Engineer: The target is a DUF6884 domain-containing protein.

Target sequence: MSTTQREVGLVSCVKSKHDEPTVPKDLYTSTYFAKMRAYAEQEHDDWWILSAKHGLLAPDGPPIAPYDETLSGARKARKREWADRVVDDLDDAGLLAEDVRLVVYAGRDYYEELLPLLSETPVAAVEIPTEGLQIGKTLAWYTDRIDV

Starting minibinder sequence: QESIRYRLYLEILERLRERFGDEEEYRKFASLFNRIMMGDEDVDPDDLDGFTEEDLELMAAVFREEDQ

Analyst: Every structure, gain, loss and tie discussed here is computed rather than measured.

Engineer: Does the binder's Q68K variant outperform the starting design in binding the target?

Analyst: No, its predicted performance is on par. Position 68 ends the binder chain, and neither glutamine nor lysine keeps a lasting contact with the target, so the added charge appears to have no partner. The starting design remains the current lead.

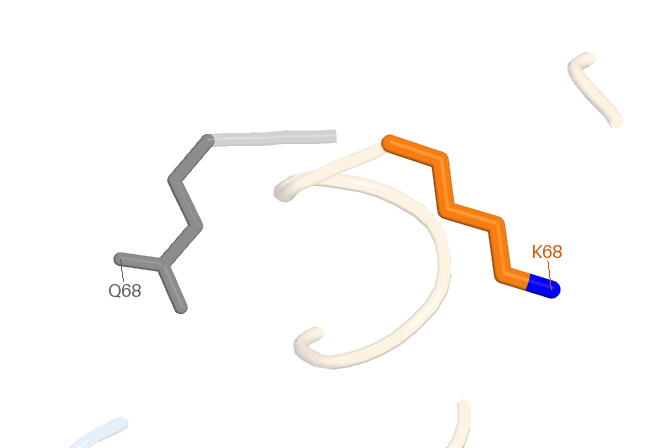
Q68K, with the old binder overlaid on the new pose, the old side chain gray and the new one orange; target residues, blue in close-ups, are too distant to appear. The close-ups each come from a single predicted structure, whose polar contacts are dashed; the text follows the consensus of the predictions, so the two can differ.

Engineer: Comment on whether D44I/E53D favours or disfavours binding.

Analyst: It favours predicted binding and becomes the current lead. In a binder loop, Asp44 gives up a salt bridge to target Lys15, and Ile44 only grazes target Ser72, Asp109 and Ile135. In binder helix 4, shortening Glu53 to aspartate trades a salt bridge with target Lys35 for a hydrogen bond and packing with target Thr31. The shorter acid may suit that hydroxyl, but either mutation could be responsible.

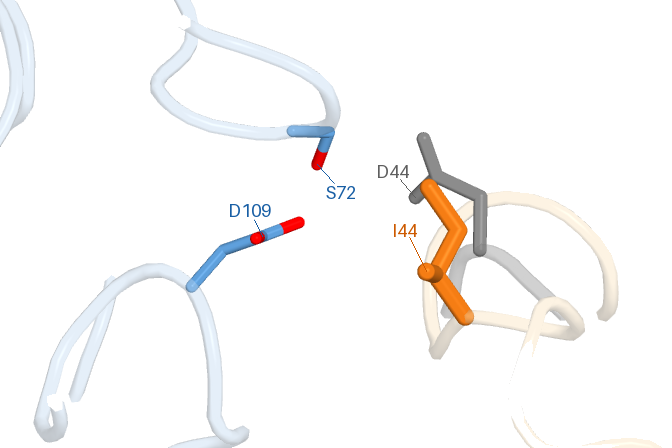
D44I near target Ser72 and Asp109, with the old binder overlaid on the new pose.

Engineer: Does T52N/E66Q render the binder less effective?

Analyst: No, it is predicted to be more effective, and both mutations carry forward. Binder loop position 52 has no persistent target contact as threonine or asparagine. Position 66, in helix 4, loses its negative charge but only brushes target Lys137 before and after. The contacts do not explain the gain.

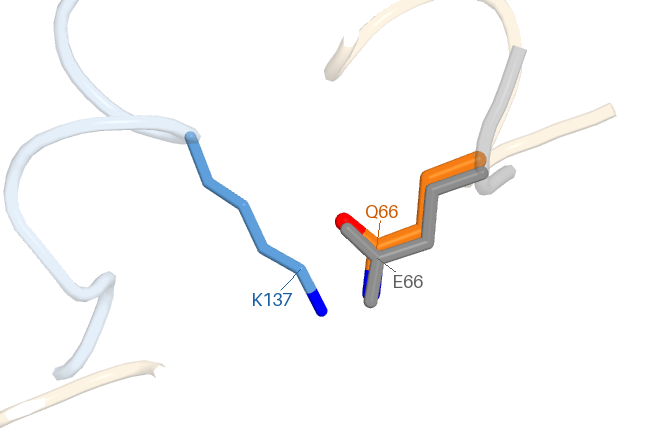
E66Q beside target Lys137.

Engineer: Can you tell me whether E41D/F63V damages the interface?

Analyst: Yes, binding is expected to suffer, so neither is kept. Binder loop residue 41 goes from skimming target Arg108 to hydrogen bonding with target Gln134. In helix 4, Val63 retains the phenylalanine's contacts with target Gly136 and Lys137 and adds Ala140. Binder Asp53 also swaps its hydrogen bond to target Thr31 for a salbridge-like pairing of charges with target Lys35. Losing the broad aromatic ring may outweigh the additions, though the two mutations are not separated here.

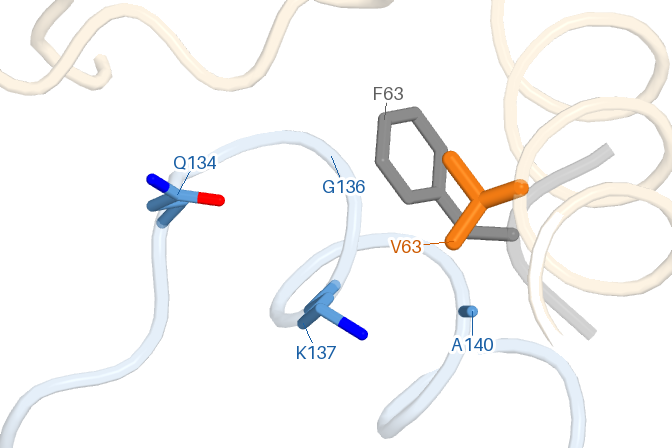
F63V with target Gln134, Gly136, Lys137 and Ala140.

Engineer: In your opinion, does P45A/M59I/R64K push affinity up or down?

Analyst: Up, by prediction, making this the current lead. In binder helix 3, Ala45 keeps the proline's contact with target Tyr32 but loses that with Ile135. In helix 4, Ile59 rests against target Leu139 as methionine did, while Lys64 preserves the salt bridge to target Asp144 without arginine's packing. Binder Leu48 and Asp53 stop packing against target Tyr32 and Thr31, respectively. No new contact accounts for the gain, and no single mutation can take the credit.

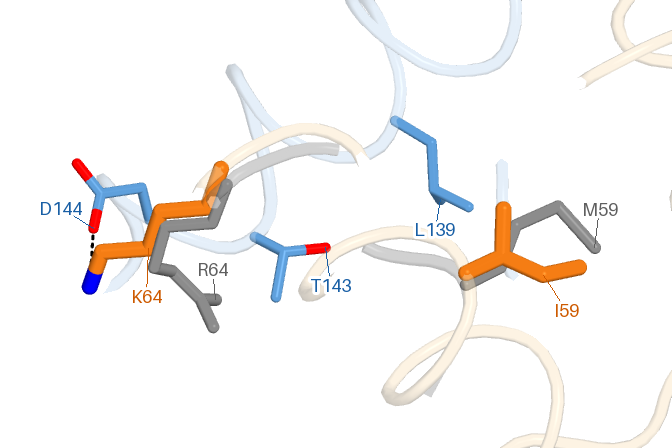
R64K and M59I with target Leu139, Thr143 and Asp144.

Engineer: Is it correct to say that D55I outperforms the current lead?

Analyst: Yes, it does in the predictions, and it is carried forward. Neither aspartate nor isoleucine at this helix 4 position holds a contact with the target. Isoleucine generally suits a helix better than aspartate, so the benefit might lie within the binder, but that is an inference.

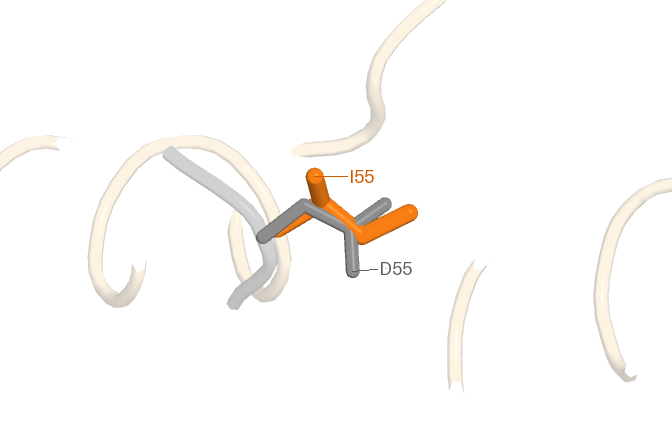
D55I, with no target residue near enough to draw.

Engineer: Does L48F favour or disfavour binding?

Analyst: It strongly disfavours modelled binding and is dropped. Leu48, in binder helix 3, lies against target Ile135, and phenylalanine reaches target Tyr32 and Leu139 as well. Those partners are chemically suitable, so the ring's bulk or shape may be the problem. Touching more residues need not mean fitting better.

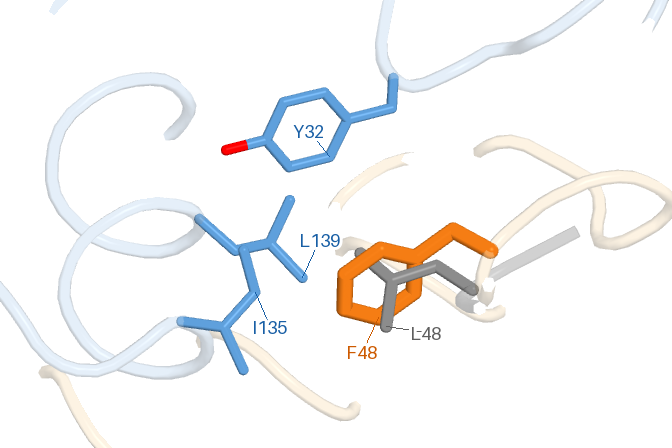
L48F among target Tyr32, Ile135 and Leu139.

Engineer: Does G50E make the binder less effective?

Analyst: Yes, it is computed to be less effective, so Gly50 stays. Neither residue at this binder loop position engages the target steadily, although neighbouring Asp49 gains a hydrogen bond to target Ser16. The contacts leave the loss unexplained; perhaps the loop needs glycine's backbone freedom.

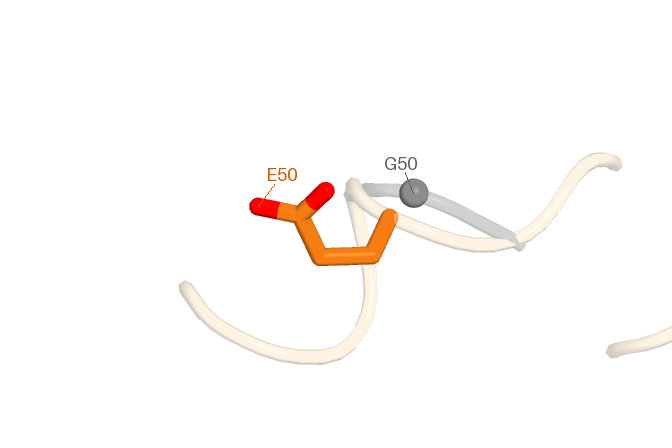
G50E, with no target residue within drawing range.

Engineer: Would you say A45F damages the interface?

Analyst: Yes, predicted binding suffers greatly, and Ala45 is retained. The binder's alanine touches only target Tyr32, whereas phenylalanine also meets target Met36, Ile135 and Thr138. A large ring here plausibly crowds the spot where helix 3 sits, despite the largely hydrophobic surroundings.

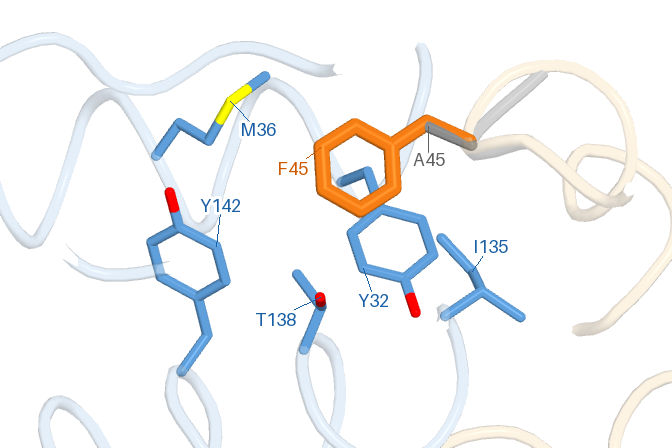
A45F with target Tyr32, Met36, Ile135, Thr138 and Tyr142.

Engineer: Which way does F63Y push affinity?

Analyst: Sharply down, according to the prediction, so Phe63 stays. In the current lead, this ring lies across target Gln134, Gly136 and Lys137. Tyrosine keeps only the last two, and binder Ile36 loses its backbone hydrogen bond to target Gln134. The sole chemical difference is a hydroxyl, which suggests that the site accommodates extra length or polarity at the ring's tip poorly.

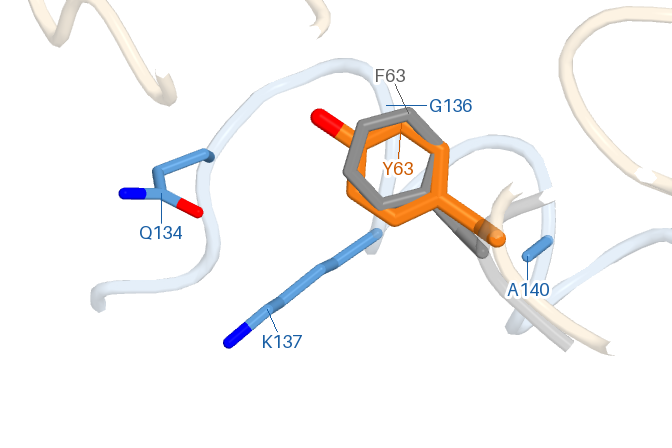
F63Y with target Gln134, Gly136, Lys137 and Ala140.

Engineer: Does the E25I/G50E variant outperform the current lead?

Analyst: No, it is predicted to underperform by a wide margin and is set aside. Neither binder position 25, in helix 2, nor loop position 50 has a stable target contact before or after. G50E is already unfavourable alone, and replacing Glu25 with a hydrophobic residue may add to the cost, but the contacts do not show how.

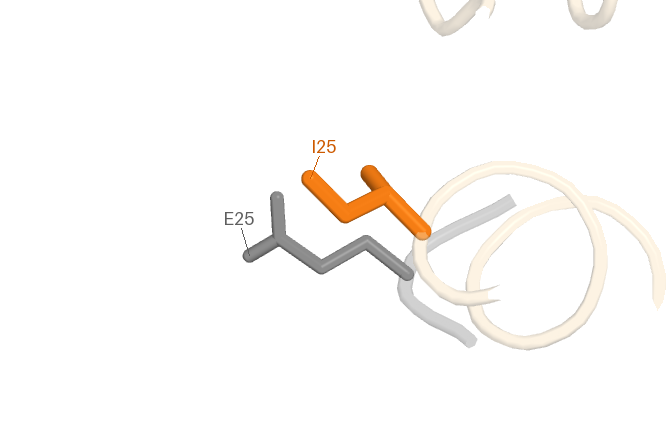
E25I, with no target residue close enough to show.

Engineer: Comment on whether E57N/F63V favours or disfavours binding.

Analyst: It does neither appreciably in the model, and the current lead stands. In binder helix 4, Asn57 replaces the glutamate's salt bridge to target Lys35 with a hydrogen bond. Val63 loses target Gln134 and gains Ala140. The backbone hydrogen bond to target Gln134 passes from binder Ile36 to Gly39, and Ile36 leaves target Ile135. Binder Leu48 and Asp53 gain packing against target Tyr32 and Thr31, so these rearrangements may offset the missing ring.

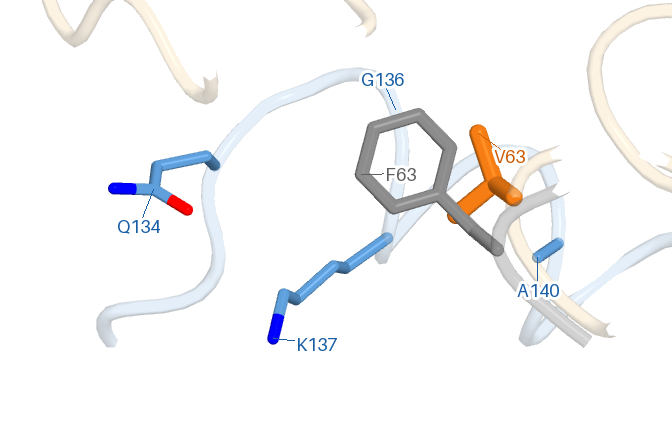
F63V beside target Gln134, Gly136, Lys137 and Ala140.

Engineer: Does L48V/A60K render the binder less effective?

Analyst: Yes, far less effective by prediction, and both are discarded. Ala60, in binder helix 4, nestles against target Leu139, Ala140 and Thr143; lysine loses Leu139 and reaches Asp144. Binder Val48 keeps target Ile135 and adds Leu139. New contacts form with target Thr70 and Ser72, but binder Asp53 and Glu57 lose their polar links to target Thr31 and Lys35. A long lysine in alanine's space may displace the helix, though L48V could contribute.

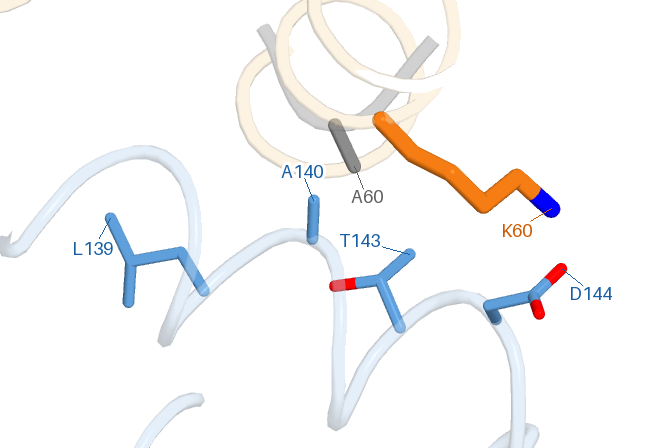
A60K with target Leu139, Ala140, Thr143 and Asp144.

Engineer: Can you tell me whether A60G/F63M harms the interface?

Analyst: Yes, binding is expected to suffer severely, so the current lead is unchanged. Without its methyl group, binder position 60 scarcely reaches target Leu139, Ala140 and Thr143. Met63 retains only target Gly136, and binder Ile36 loses its backbone hydrogen bond to target Gln134. Some packing appears elsewhere, but both mutations thin the contact face of helix 4, and glycine may also loosen the helix.

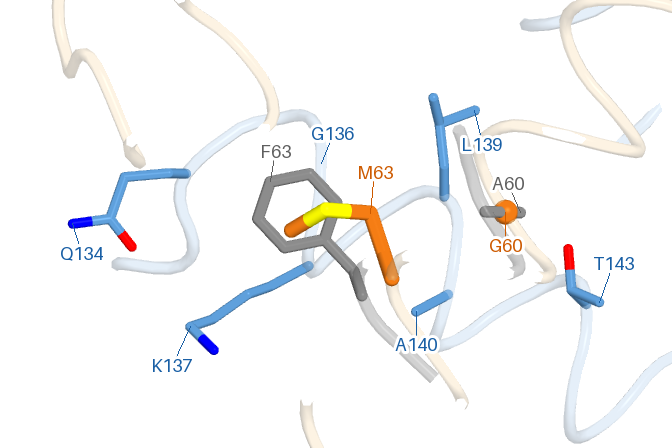
F63M and A60G with target Gln134, Gly136, Lys137, Leu139, Ala140 and Thr143.

Engineer: In your view, does E57A/F63W move affinity up or down?

Analyst: Computed affinity goes far down, and neither is adopted. Binder Ala57 cannot make the salt bridge to target Lys35. Trp63 covers the same target residues as phenylalanine, and binder Asp67 gains a salt bridge to target Lys137. The cost could come from the lost charge pair, the bulkier ring or both.

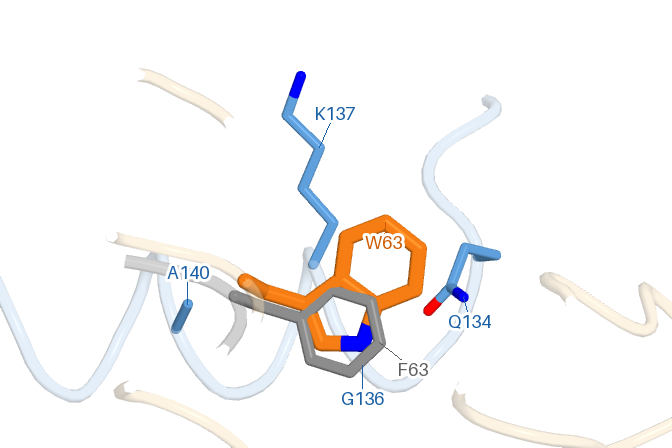
F63W with target Gln134, Gly136, Lys137 and Ala140.

Engineer: Is it correct that G39Y/L56K outperforms the current lead?

Analyst: No, it is predicted to fall far short and is not kept. In the current lead, binder loop residue Gly39 lightly touches target Gln134, and Leu56 in helix 4 sits against target Thr31 and Leu139. The variant cannot be placed reliably on the target, so its contacts are unknown. A charge on that hydrophobic contact, or a ring in place of a loop glycine, could be disruptive.

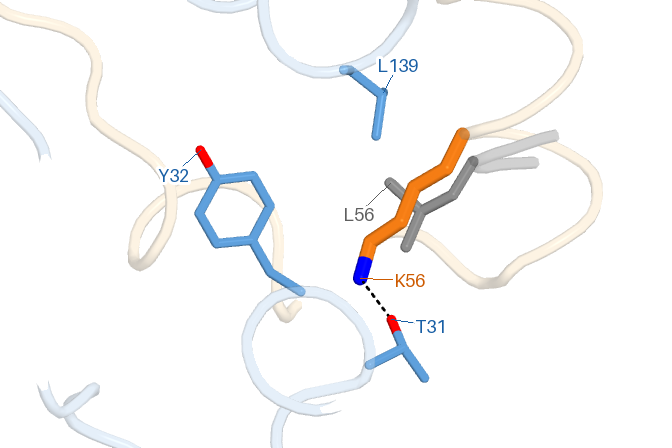
L56K with target Thr31, Tyr32 and Leu139.

Engineer: Does A45V/E57Y favour or disfavour binding?

Analyst: It disfavours predicted binding, so the current lead holds. Binder Val45 meets target Tyr32 just as alanine does, adding bulk without a new partner. Tyr57 gives up the salt bridge to target Lys35 and leans on target Thr143 instead. Leaving that lysine unpaired is a plausible cost, although neither mutation is isolated.

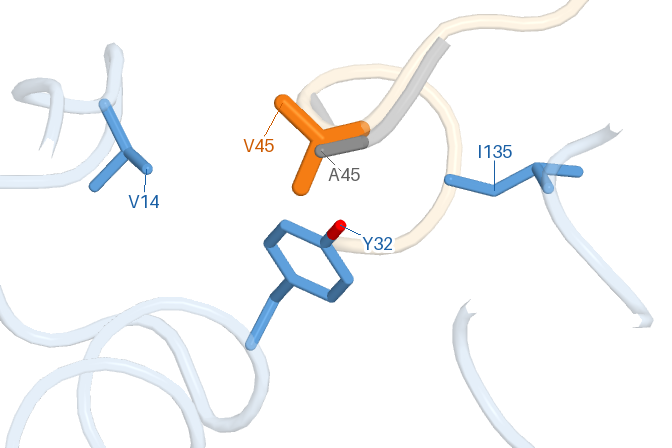
A45V with target Val14, Tyr32 and Ile135.

Engineer: Does I59T/F63V leave the binder less effective?

Analyst: Yes, much less effective in the model, and neither carries forward. Binder Thr59 still touches target Leu139, but brings a hydroxyl to a hydrophobic contact. Val63 loses target Gln134, whose hydrogen bond to the binder backbone shifts from Ile36 to Gly39. Binder Asp53 exchanges its hydrogen bond to target Thr31 for packing there and a salt bridge to target Lys35. Since F63V is tolerated alongside E57N, I59T or this particular combination may be responsible.

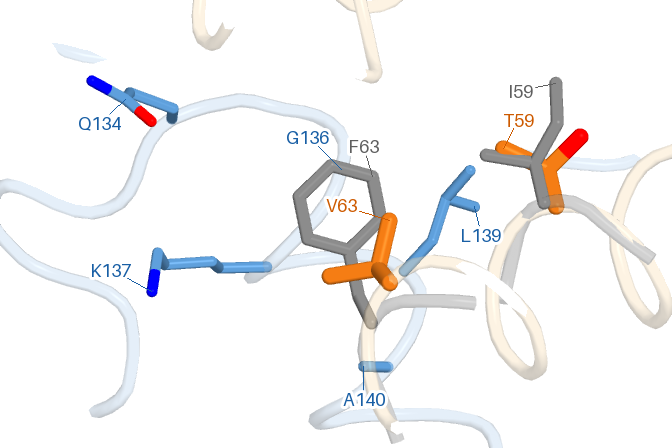
F63V and I59T with target Gln134, Gly136, Lys137, Leu139 and Ala140.

Engineer: Which design comes out best overall?

Analyst: The one carrying D44I/P45A/T52N/E53D/D55I/M59I/R64K/E66Q. It is predicted to bind far better than the starting design, and its interface is modelled with confidence.

Final sequence: QESIRYRLYLEILERLRERFGDEEEYRKFASLFNRIMMGDEDVIADDLDGFNDEILELIAAVFKEQDQ

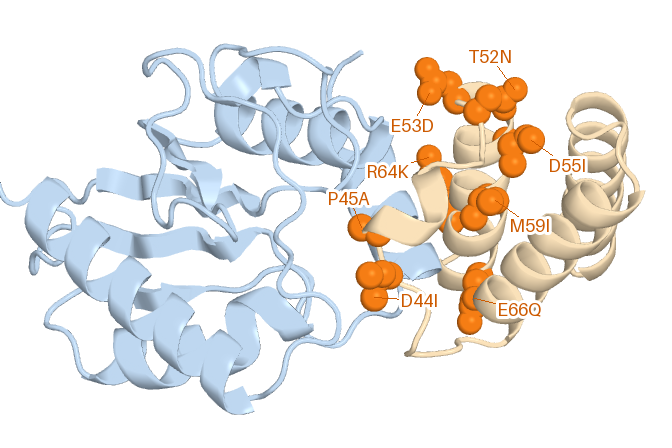
The final complex, with the target pale blue, the binder pale orange and side chains that differ from the start as orange spheres.

Engineer: What does this target want from a binder?

Analyst: The predictions favour a closely fitted hydrophobic face against the target helix that includes Ile135 and Leu139. Binder Leu56 and Ile59 cover target Leu139, a small Ala60 fits beside target Ala140 and Thr143, and Phe63 lies over target Gln134, Gly136 and Lys137. Binder Ile36, Val43 and Leu48 supply aliphatic packing around target Ile135, while a small Ala45 meets target Tyr32.

Around that face, they favour matched polar partners: binder Asp46 with target Lys15, Asp53 with target Thr31, Glu57 with target Lys35, and Lys64 with target Asp144. Away from the contacts, they prefer Gly50 and Ile55 in the binder.

The clearest things to avoid in the binder are phenylalanine at 45 or 48, tyrosine at 63 and glutamate at 50. With less certainty, because the mutations come in pairs, the predictions also discourage lysine at 56 or 60, glycine at 60, threonine at 59, and a residue at 57 that abandons target Lys35.